# Nanobody design against an MbtH-like protein

The target was an MbtH-like domain-containing protein from Streptomyces.

Target sequence: MKCSARLTNSFAGEWELYVVTDGTSLDWPEHSFERTAPVPTLQERADALALLGYSVADEVAWEWQEIPSGVMDRVELLASVNVQPMGGAA

Starting nanobody, numbered sequentially along the chain: QVQLVESGGGLVQPGGSLRLSCAASGSTSGIVRMGWYRQAPGEQRESVASMLLPSTTKYADSVKGRFTISRDNAKNTVALQMNSLKPEDTAVYYCHALEDDGDDYYSYWGQGTQVTVSS

Folding the sequences together gives this model.
């Protein structure tokens, strides 16, 4: 089954990344960029994913969408892309 | 298909403490974020604190150093410890959960619990 990375600013505009894997959300690896701007670059996302043990499939664009927000003063966003475990045991 | 139930609100004097609790039940395996929002009368709802499960925490600037979000793994419960409370913290506090079910994203809200900080 494929893994999927999510990049989101869903709390207070701060950028965070997590990877959806086979288990429950308690098993999903996560990384915080600890900033609201600028949005993490493709290299920063790749570096964060590598720290978590994942790589992005070549030449695949991240897909962006709005997600439900709890507040009226900002838009909350999420981007997703398929990822794979880096070599070796997961 | 997630239900959130808050508890722990009440009346407290300035400088006091309260601990809010939010228990999630139902289909909880995809809940990726749980947190707290608050709304004072006549104001818009605002972010207070959240946890990207299992452990990454964030806080609104107005509560940093005074409020602590934590998780009880045994019961899918998040708590908000609120110390050094000020009258400006008076609001209805809502638990919120964000679910990622692999395809779509859903928000769930608790019923709210009143916190009143007054002499």
């Amino acid at each position: 089954m494929k893994c999927s990375a999510r990049l989101t600013n869903s709390f207070a505009g701060e950028w965070e990344l997590y990877v959806v894997t086979d288990g429950t959300s308690l098993d999903w690896p996560e990384h915080s960029f600890e900033r609201t701007a600028p949005v993490p670059t493709l290299q920063e996302r790749a570096d964060a994913l590598a720290l978590l043990g994942y790589s992005v499939a070549d030449e695949v664009a991240w897909e962006w969408q709005e997600i439900p927000s709890g507040v009226m003063d900002r838009v909350e966003l999420l981007a997703s892309v398929n990822v794979q475990p880096m070599g070796g045991a997961a | 298909q997630v239900q959130l139930v808050e508890s722990g609100g009440g009346l407290v004097q300035p400088g006091g403490s309260l601990r809010l609790s939010c228990a999630a039940s139902g289909s909880t395996s995809g809940i990726v974020r749980m947190g707290w929002y608050r709304q004072a009368p006549g104001e818009q709802r605002e972010s207070v604190a959240s946890m990207l499960l299992p452990s990454t925490t964030k806080y609104a600037d107005s509560v940093k150093g005074r409020f602590t979000i934590s998780r009880d793994n045994a019961k899918n419960t998040v708590a908000l410890q609120m110390n050094s409370l000020k009258p400006e913290d008076t609001a209805v506090y809502y638990c919120h959960a964000l679910e990622d079910d692999g395809d779509d994203y859903y928000s769930y809200w608790g019923q709210g619990t009143q916190v009143t900080v007054s002499s």

Nothing was measured: all structures and effects on binding are model predictions.

## 1. Y105E

Binder Y105, in CDR3, hydrogen-bonded to target R6 and packed against R6, Q65, I67 and L78. With Y105E, predicted binding was diminished, and the parent sequence was kept. Glutamate hydrogen-bonded to target Y18 but packed only against L78, and binder R45 lost its hydrogen bond to target G70. A small, charged group probably covered this partly hydrophobic patch less well than a ring.

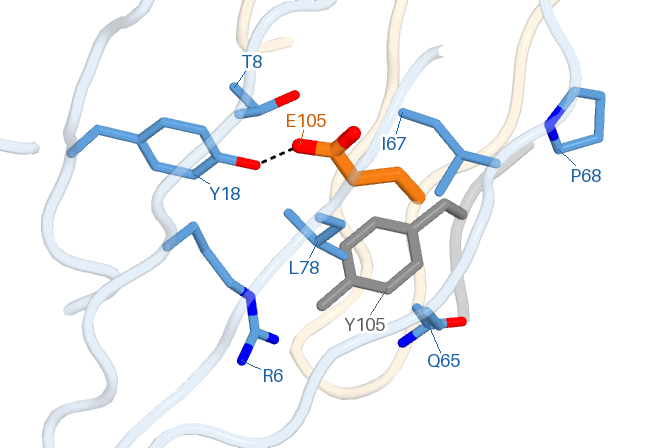
Y105E near target R6, Y18, I67 and L78, with the old side chain gray, the new one orange and target residues blue. Throughout, dashed lines are the polar contacts of just the one model drawn; the text counts only contacts that most of the models share.

## 2. S107K

Binder S107, in CDR3, rested against target P68. S107K was a predicted loss for binding and was dropped. Lysine added hydrogen bonds to the backbone of target P68 and S69 and a salt bridge with E76, while binder R45 lost its bond to target G70. The new contacts may not have repaid the cost of immobilizing and desolvating a long, charged side chain.

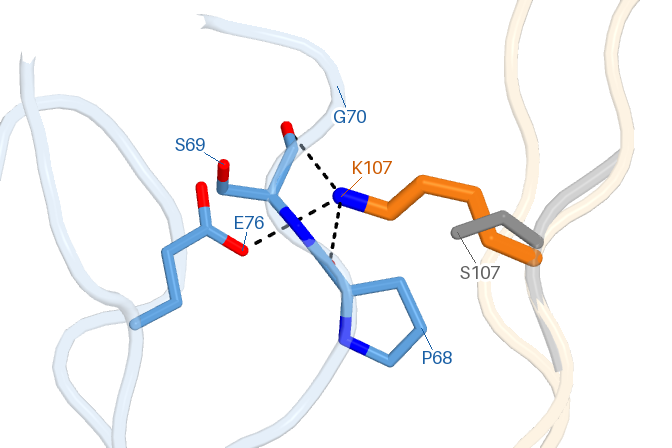
S107K beside target P68, S69 and E76.

## 3. T56G

Binder T56, in CDR2, hydrogen-bonded to target E30. Modelled binding held after T56G, and the parent sequence stayed. Glycine hardly reached E30, so the lost bond seemed to matter little, perhaps because binder S55 also engaged that glutamate.

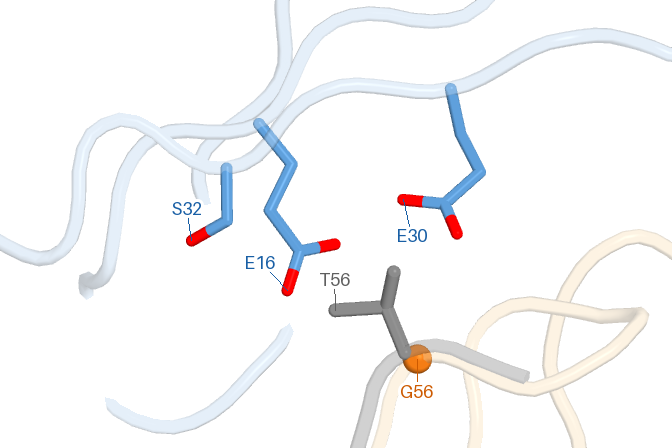
T56G near target E16, E30 and S32.

## 4. D100Y

Binder D100, in CDR3, formed a salt bridge with target R6, hydrogen-bonded to Y18 and packed against Y18 and W28. After D100Y, the predicted interface was much less stable, and the mutant was discarded. Tyrosine lay against R6 and hydrogen-bonded to it, but the salt bridge and the Y18 and W28 contacts disappeared, as did binder G102's backbone bond to R6. The carboxylate linking R6 and Y18 was probably the critical loss.

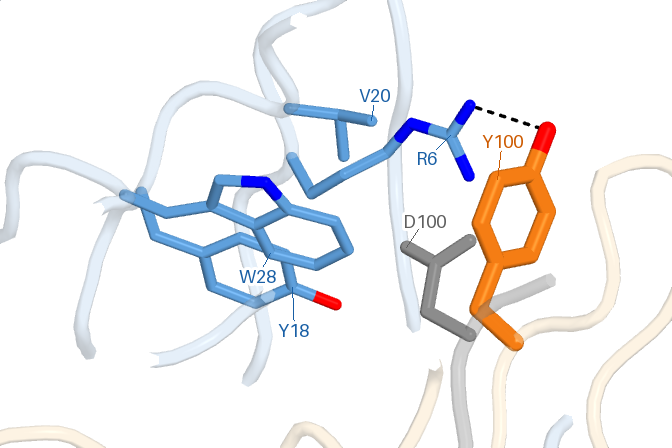
D100Y among target R6, Y18 and W28.

## 5. S50A

Binder S50, in CDR2, packed against target F11. In the model, S50A appeared to compromise binding, so serine was retained. Alanine still touched F11, and binder R33 gained contact with target S10. The contacts did not explain the decline.

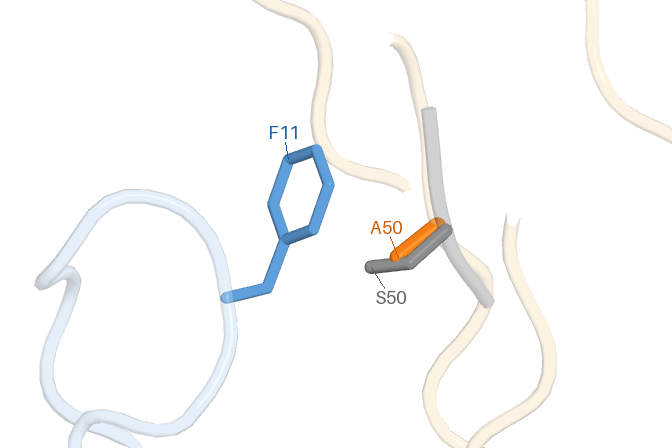
S50A next to target F11.

## 6. D100W

This mutation put tryptophan in place of the CDR3 aspartate that bridged target R6 and Y18. D100W was predicted to bind far more loosely than the parent sequence and was rejected. Tryptophan packed only against R6, while binder S29 left target T24 and binder G102 lost its bond to R6. Extra surface apparently could not replace the aspartate's charge and hydrogen bonding.

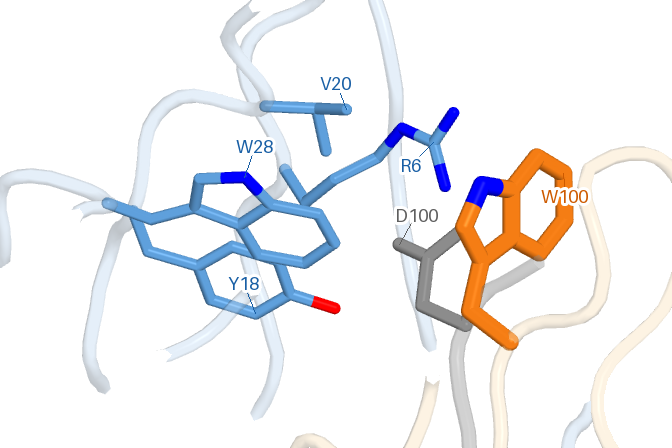
D100W with target R6, Y18 and W28.

## 7. S29G

Binder S29, in CDR1, touched target T24 and hydrogen-bonded through its backbone to S25. With S29G, computed binding appeared unaffected, and the parent sequence was unchanged. Glycine lost the T24 contact but kept the bonds to S25, suggesting that the main chain did the useful work here.

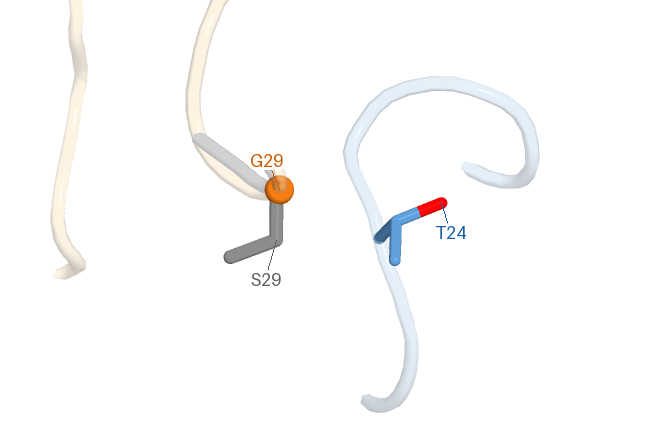
S29G beside target T24.

## 8. P54A

Binder P54, in CDR2, only grazed target S25, L26, W28 and E30. P54A was binding-neutral in the prediction and was not carried forward. Alanine just reached L26, and the neighboring binder L53 shifted from L26 to target Y18 and E30. The loop seemed able to trade one set of contacts for another.

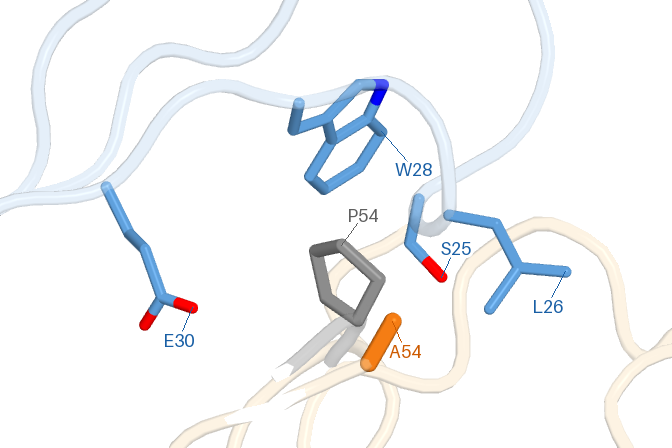
P54A near target S25, L26, W28 and E30.

## 9. D100F

Here phenylalanine replaced binder D100, the partner of target R6, Y18 and W28. Modelled binding worsened sharply, and D100F was set aside. The ring packed against R6 alone. In CDR1, binder S29 lost its T24 contact and a bond to S25, and V32 came away from target Y18. As with the other aromatics, the missing carboxylate was the likely cause.

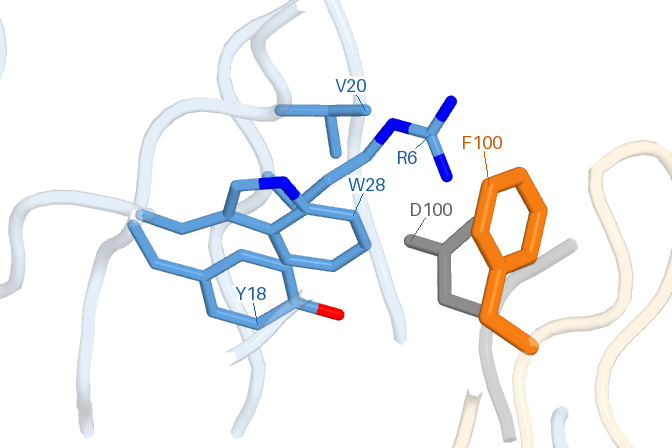
D100F among target R6, Y18 and W28.

## 10. Y105F

Y105F removed the hydroxyl from the CDR3 ring that hydrogen-bonded to target R6 and covered R6, Q65, I67 and L78. The predicted interface was more stable, and this mutant became the parent sequence. Phenylalanine kept all the packing without the hydrogen bond, while binder K58 exchanged its salt bridge with target E14 for a bond to that residue's backbone. Together with Y105E, this suggested that the patch preferred a nonpolar ring.

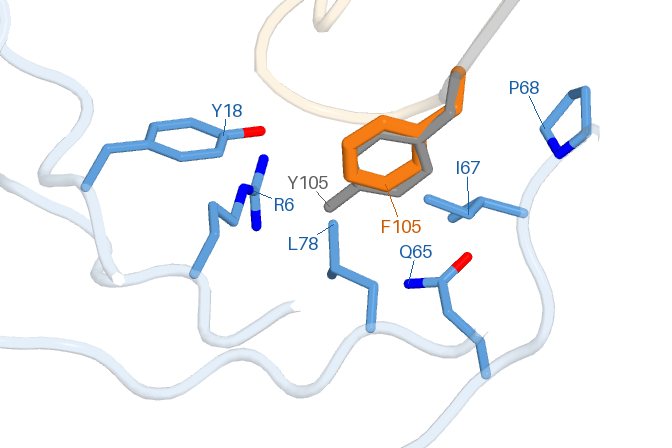
Y105F against target R6, Q65, I67 and L78.

## 11. D103L

Binder D103, in CDR3, made only glancing contact with target R6. According to the model, D103L appeared neutral, and it was not adopted. Leucine was just as marginal to the interface, which probably left its chemistry little chance to matter.

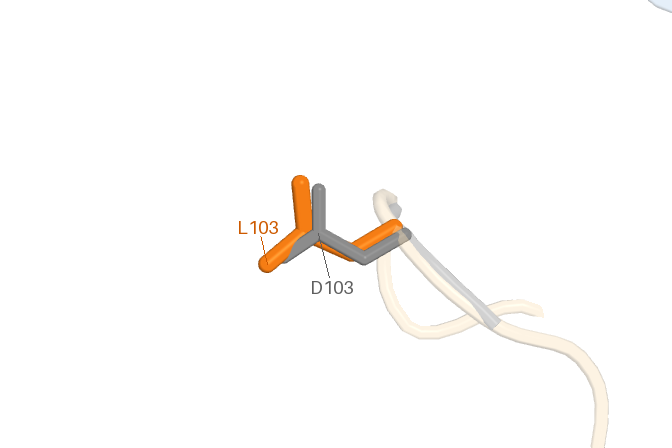
D103L, with no target residue close enough to be drawn.

## 12. G102D

Binder G102, in CDR3, hydrogen-bonded through its backbone to target R6. G102D was predicted to bind more tightly and became the parent sequence, alongside Y105F. The aspartate itself hardly touched R6, but neighboring D103 now engaged target R6, Q65 and S80. Binder K58 regained its salt bridge with target E14 and lost one with E16, P54 met target L26, and S107 eased away from target P68. The benefit was probably indirect, with the loss of a flexible glycine reshaping CDR3.

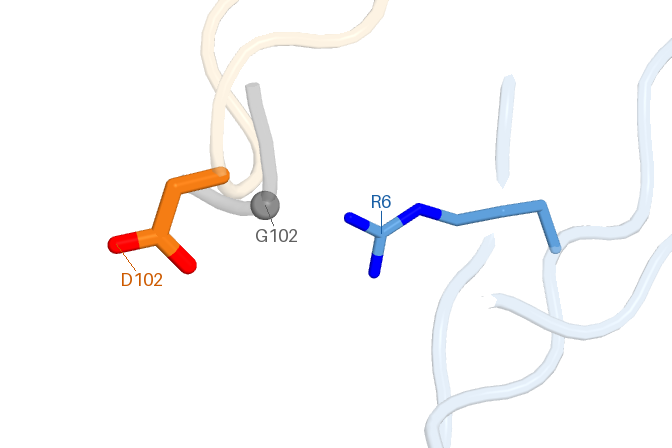
G102D near target R6.

## 13. S107N

In the new parent sequence, binder S107 only brushed target P68. With S107N, predicted binding appeared unaffected, so serine stayed. Asparagine packed against P68 and hydrogen-bonded to the backbone of P68 and S69. Lysine had made those bonds too, so they seemed to offer little net benefit.

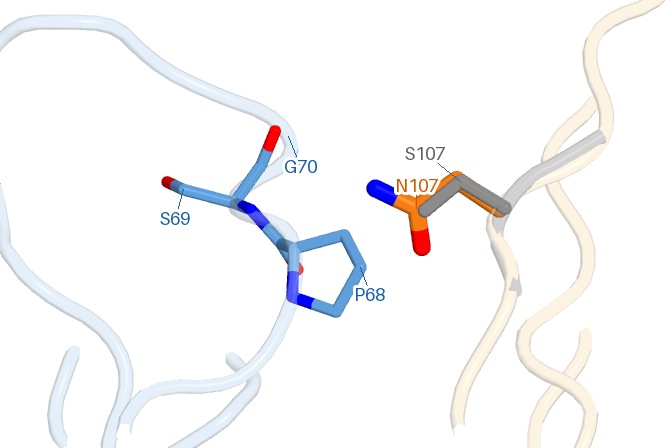
S107N beside target P68, S69 and G70.

## 14. G30N

Binder G30, in CDR1, lay at the fringe of target S25 and W28. G30N was computed to be binding-neutral and was left out. Asparagine packed against W28, and binder F105 picked up target P68, but these additions were apparently too minor to matter.

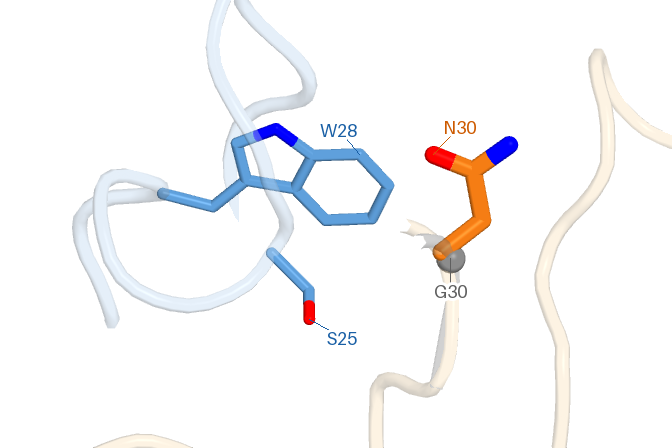
G30N near target S25 and W28.

## 15. D103L

D103L was tried again, now with G102D present. In this setting, binder D103 packed against target R6, formed a salt bridge with it and hydrogen-bonded to Q65 and S80. Modelled binding improved, and the mutant became the parent sequence.

Leucine packed against R6 and S80 and hydrogen-bonded through its backbone to Q65, while binder F105 gained target P68. Nonpolar packing may have been worth more here than polar bonds that compete with water. The same mutation had been neutral in mutant 11, so its value seemed to depend on G102D bringing this position against the target.

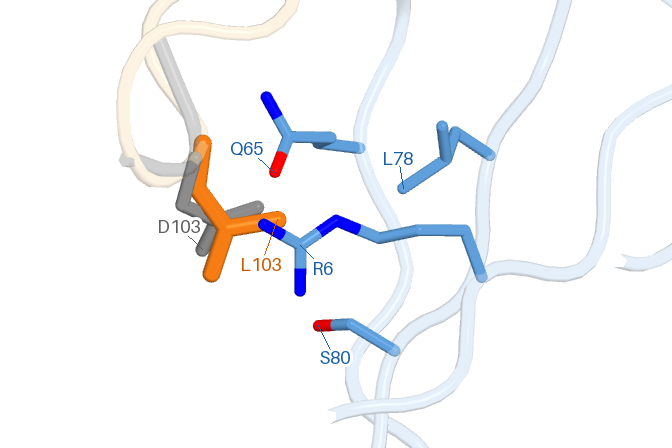
D103L against target R6, Q65, L78 and S80.

## 16. D100G

Binder D100 still held its salt bridge with target R6 and its hydrogen bond and packing with Y18. After D100G, the predicted interface was far less stable, and the parent sequence was retained. Glycine made only a backbone bond to R6. Binder S29 lost its hold on target T24 and S25, and a new salt bridge from binder R33 to target E76 did not compensate. Since glycine fared as poorly as the aromatics, loss of the aspartate explained the pattern better than crowding did.

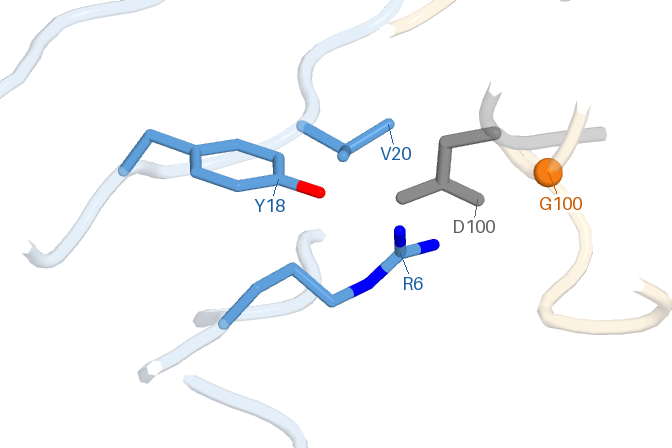
D100G with target R6, Y18 and V20.

## 17. T28I

Binder T28, in CDR1, scarcely contacted target S25. In the model, T28I appeared neutral, and it was not kept. Isoleucine remained equally peripheral, presumably with nothing to pack against.

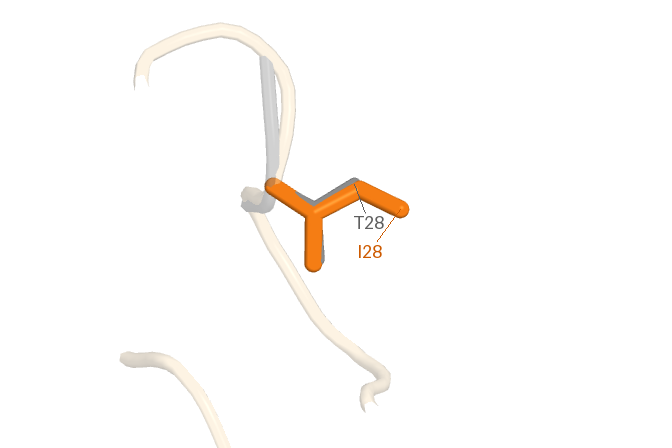
T28I, with no target residue near enough to be shown.

## Final design

The best design was mutant 15, carrying G102D, D103L and Y105F. It was predicted to bind far better than the starting nanobody, and its interface was modelled with confidence.

Final sequence: QVQLVESGGGLVQPGGSLRLSCAASGSTSGIVRMGWYRQAPGEQRESVASMLLPSTTKYADSVKGRFTISRDNAKNTVALQMNSLKPEDTAVYYCHALEDDDLDFYSYWGQGTQVTVSS

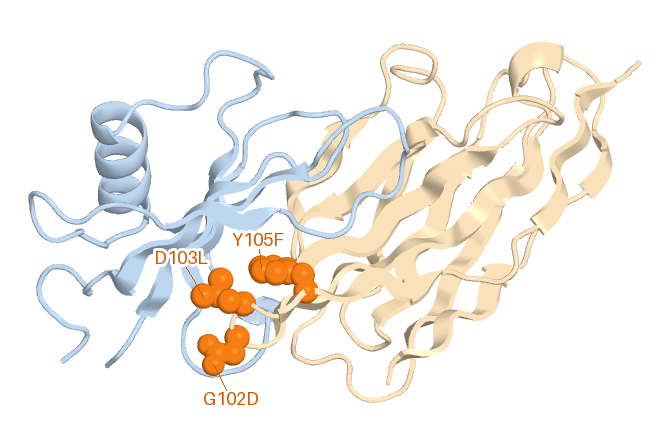
The final complex, with the target pale blue, the binder pale orange and the side chains that differ from the start as orange spheres.

## What the target wants from a binder

The predictions most strongly favored aspartate at binder position 100, pairing with target R6 and hydrogen-bonding to Y18. They also favored phenylalanine at 105, over target Q65, I67, P68 and L78. Leucine at 103, against target R6 and S80, was preferred once aspartate had replaced glycine at 102.

Outside CDR3, binder S47, S50 and K58 surrounded target F11, with serine preferred over alanine at 50. The CDR1 backbone held target S25. Binder R33 and K58 supplied positive charges for target E16 and E14, V32 and L52 covered Y18, and framework Y37, R45 and W109 met the loop at G70. Most of these side chains were never varied, so their importance rested on the modelled contacts alone.

The predictions argued against aromatics or glycine at binder position 100, glutamate at 105 and lysine at 107. Positions 28, 29, 30, 54 and 56 tolerated the mutations tried but gained nothing, and extra hydrogen bonds or salt bridges were not a reliable route to better predicted binding.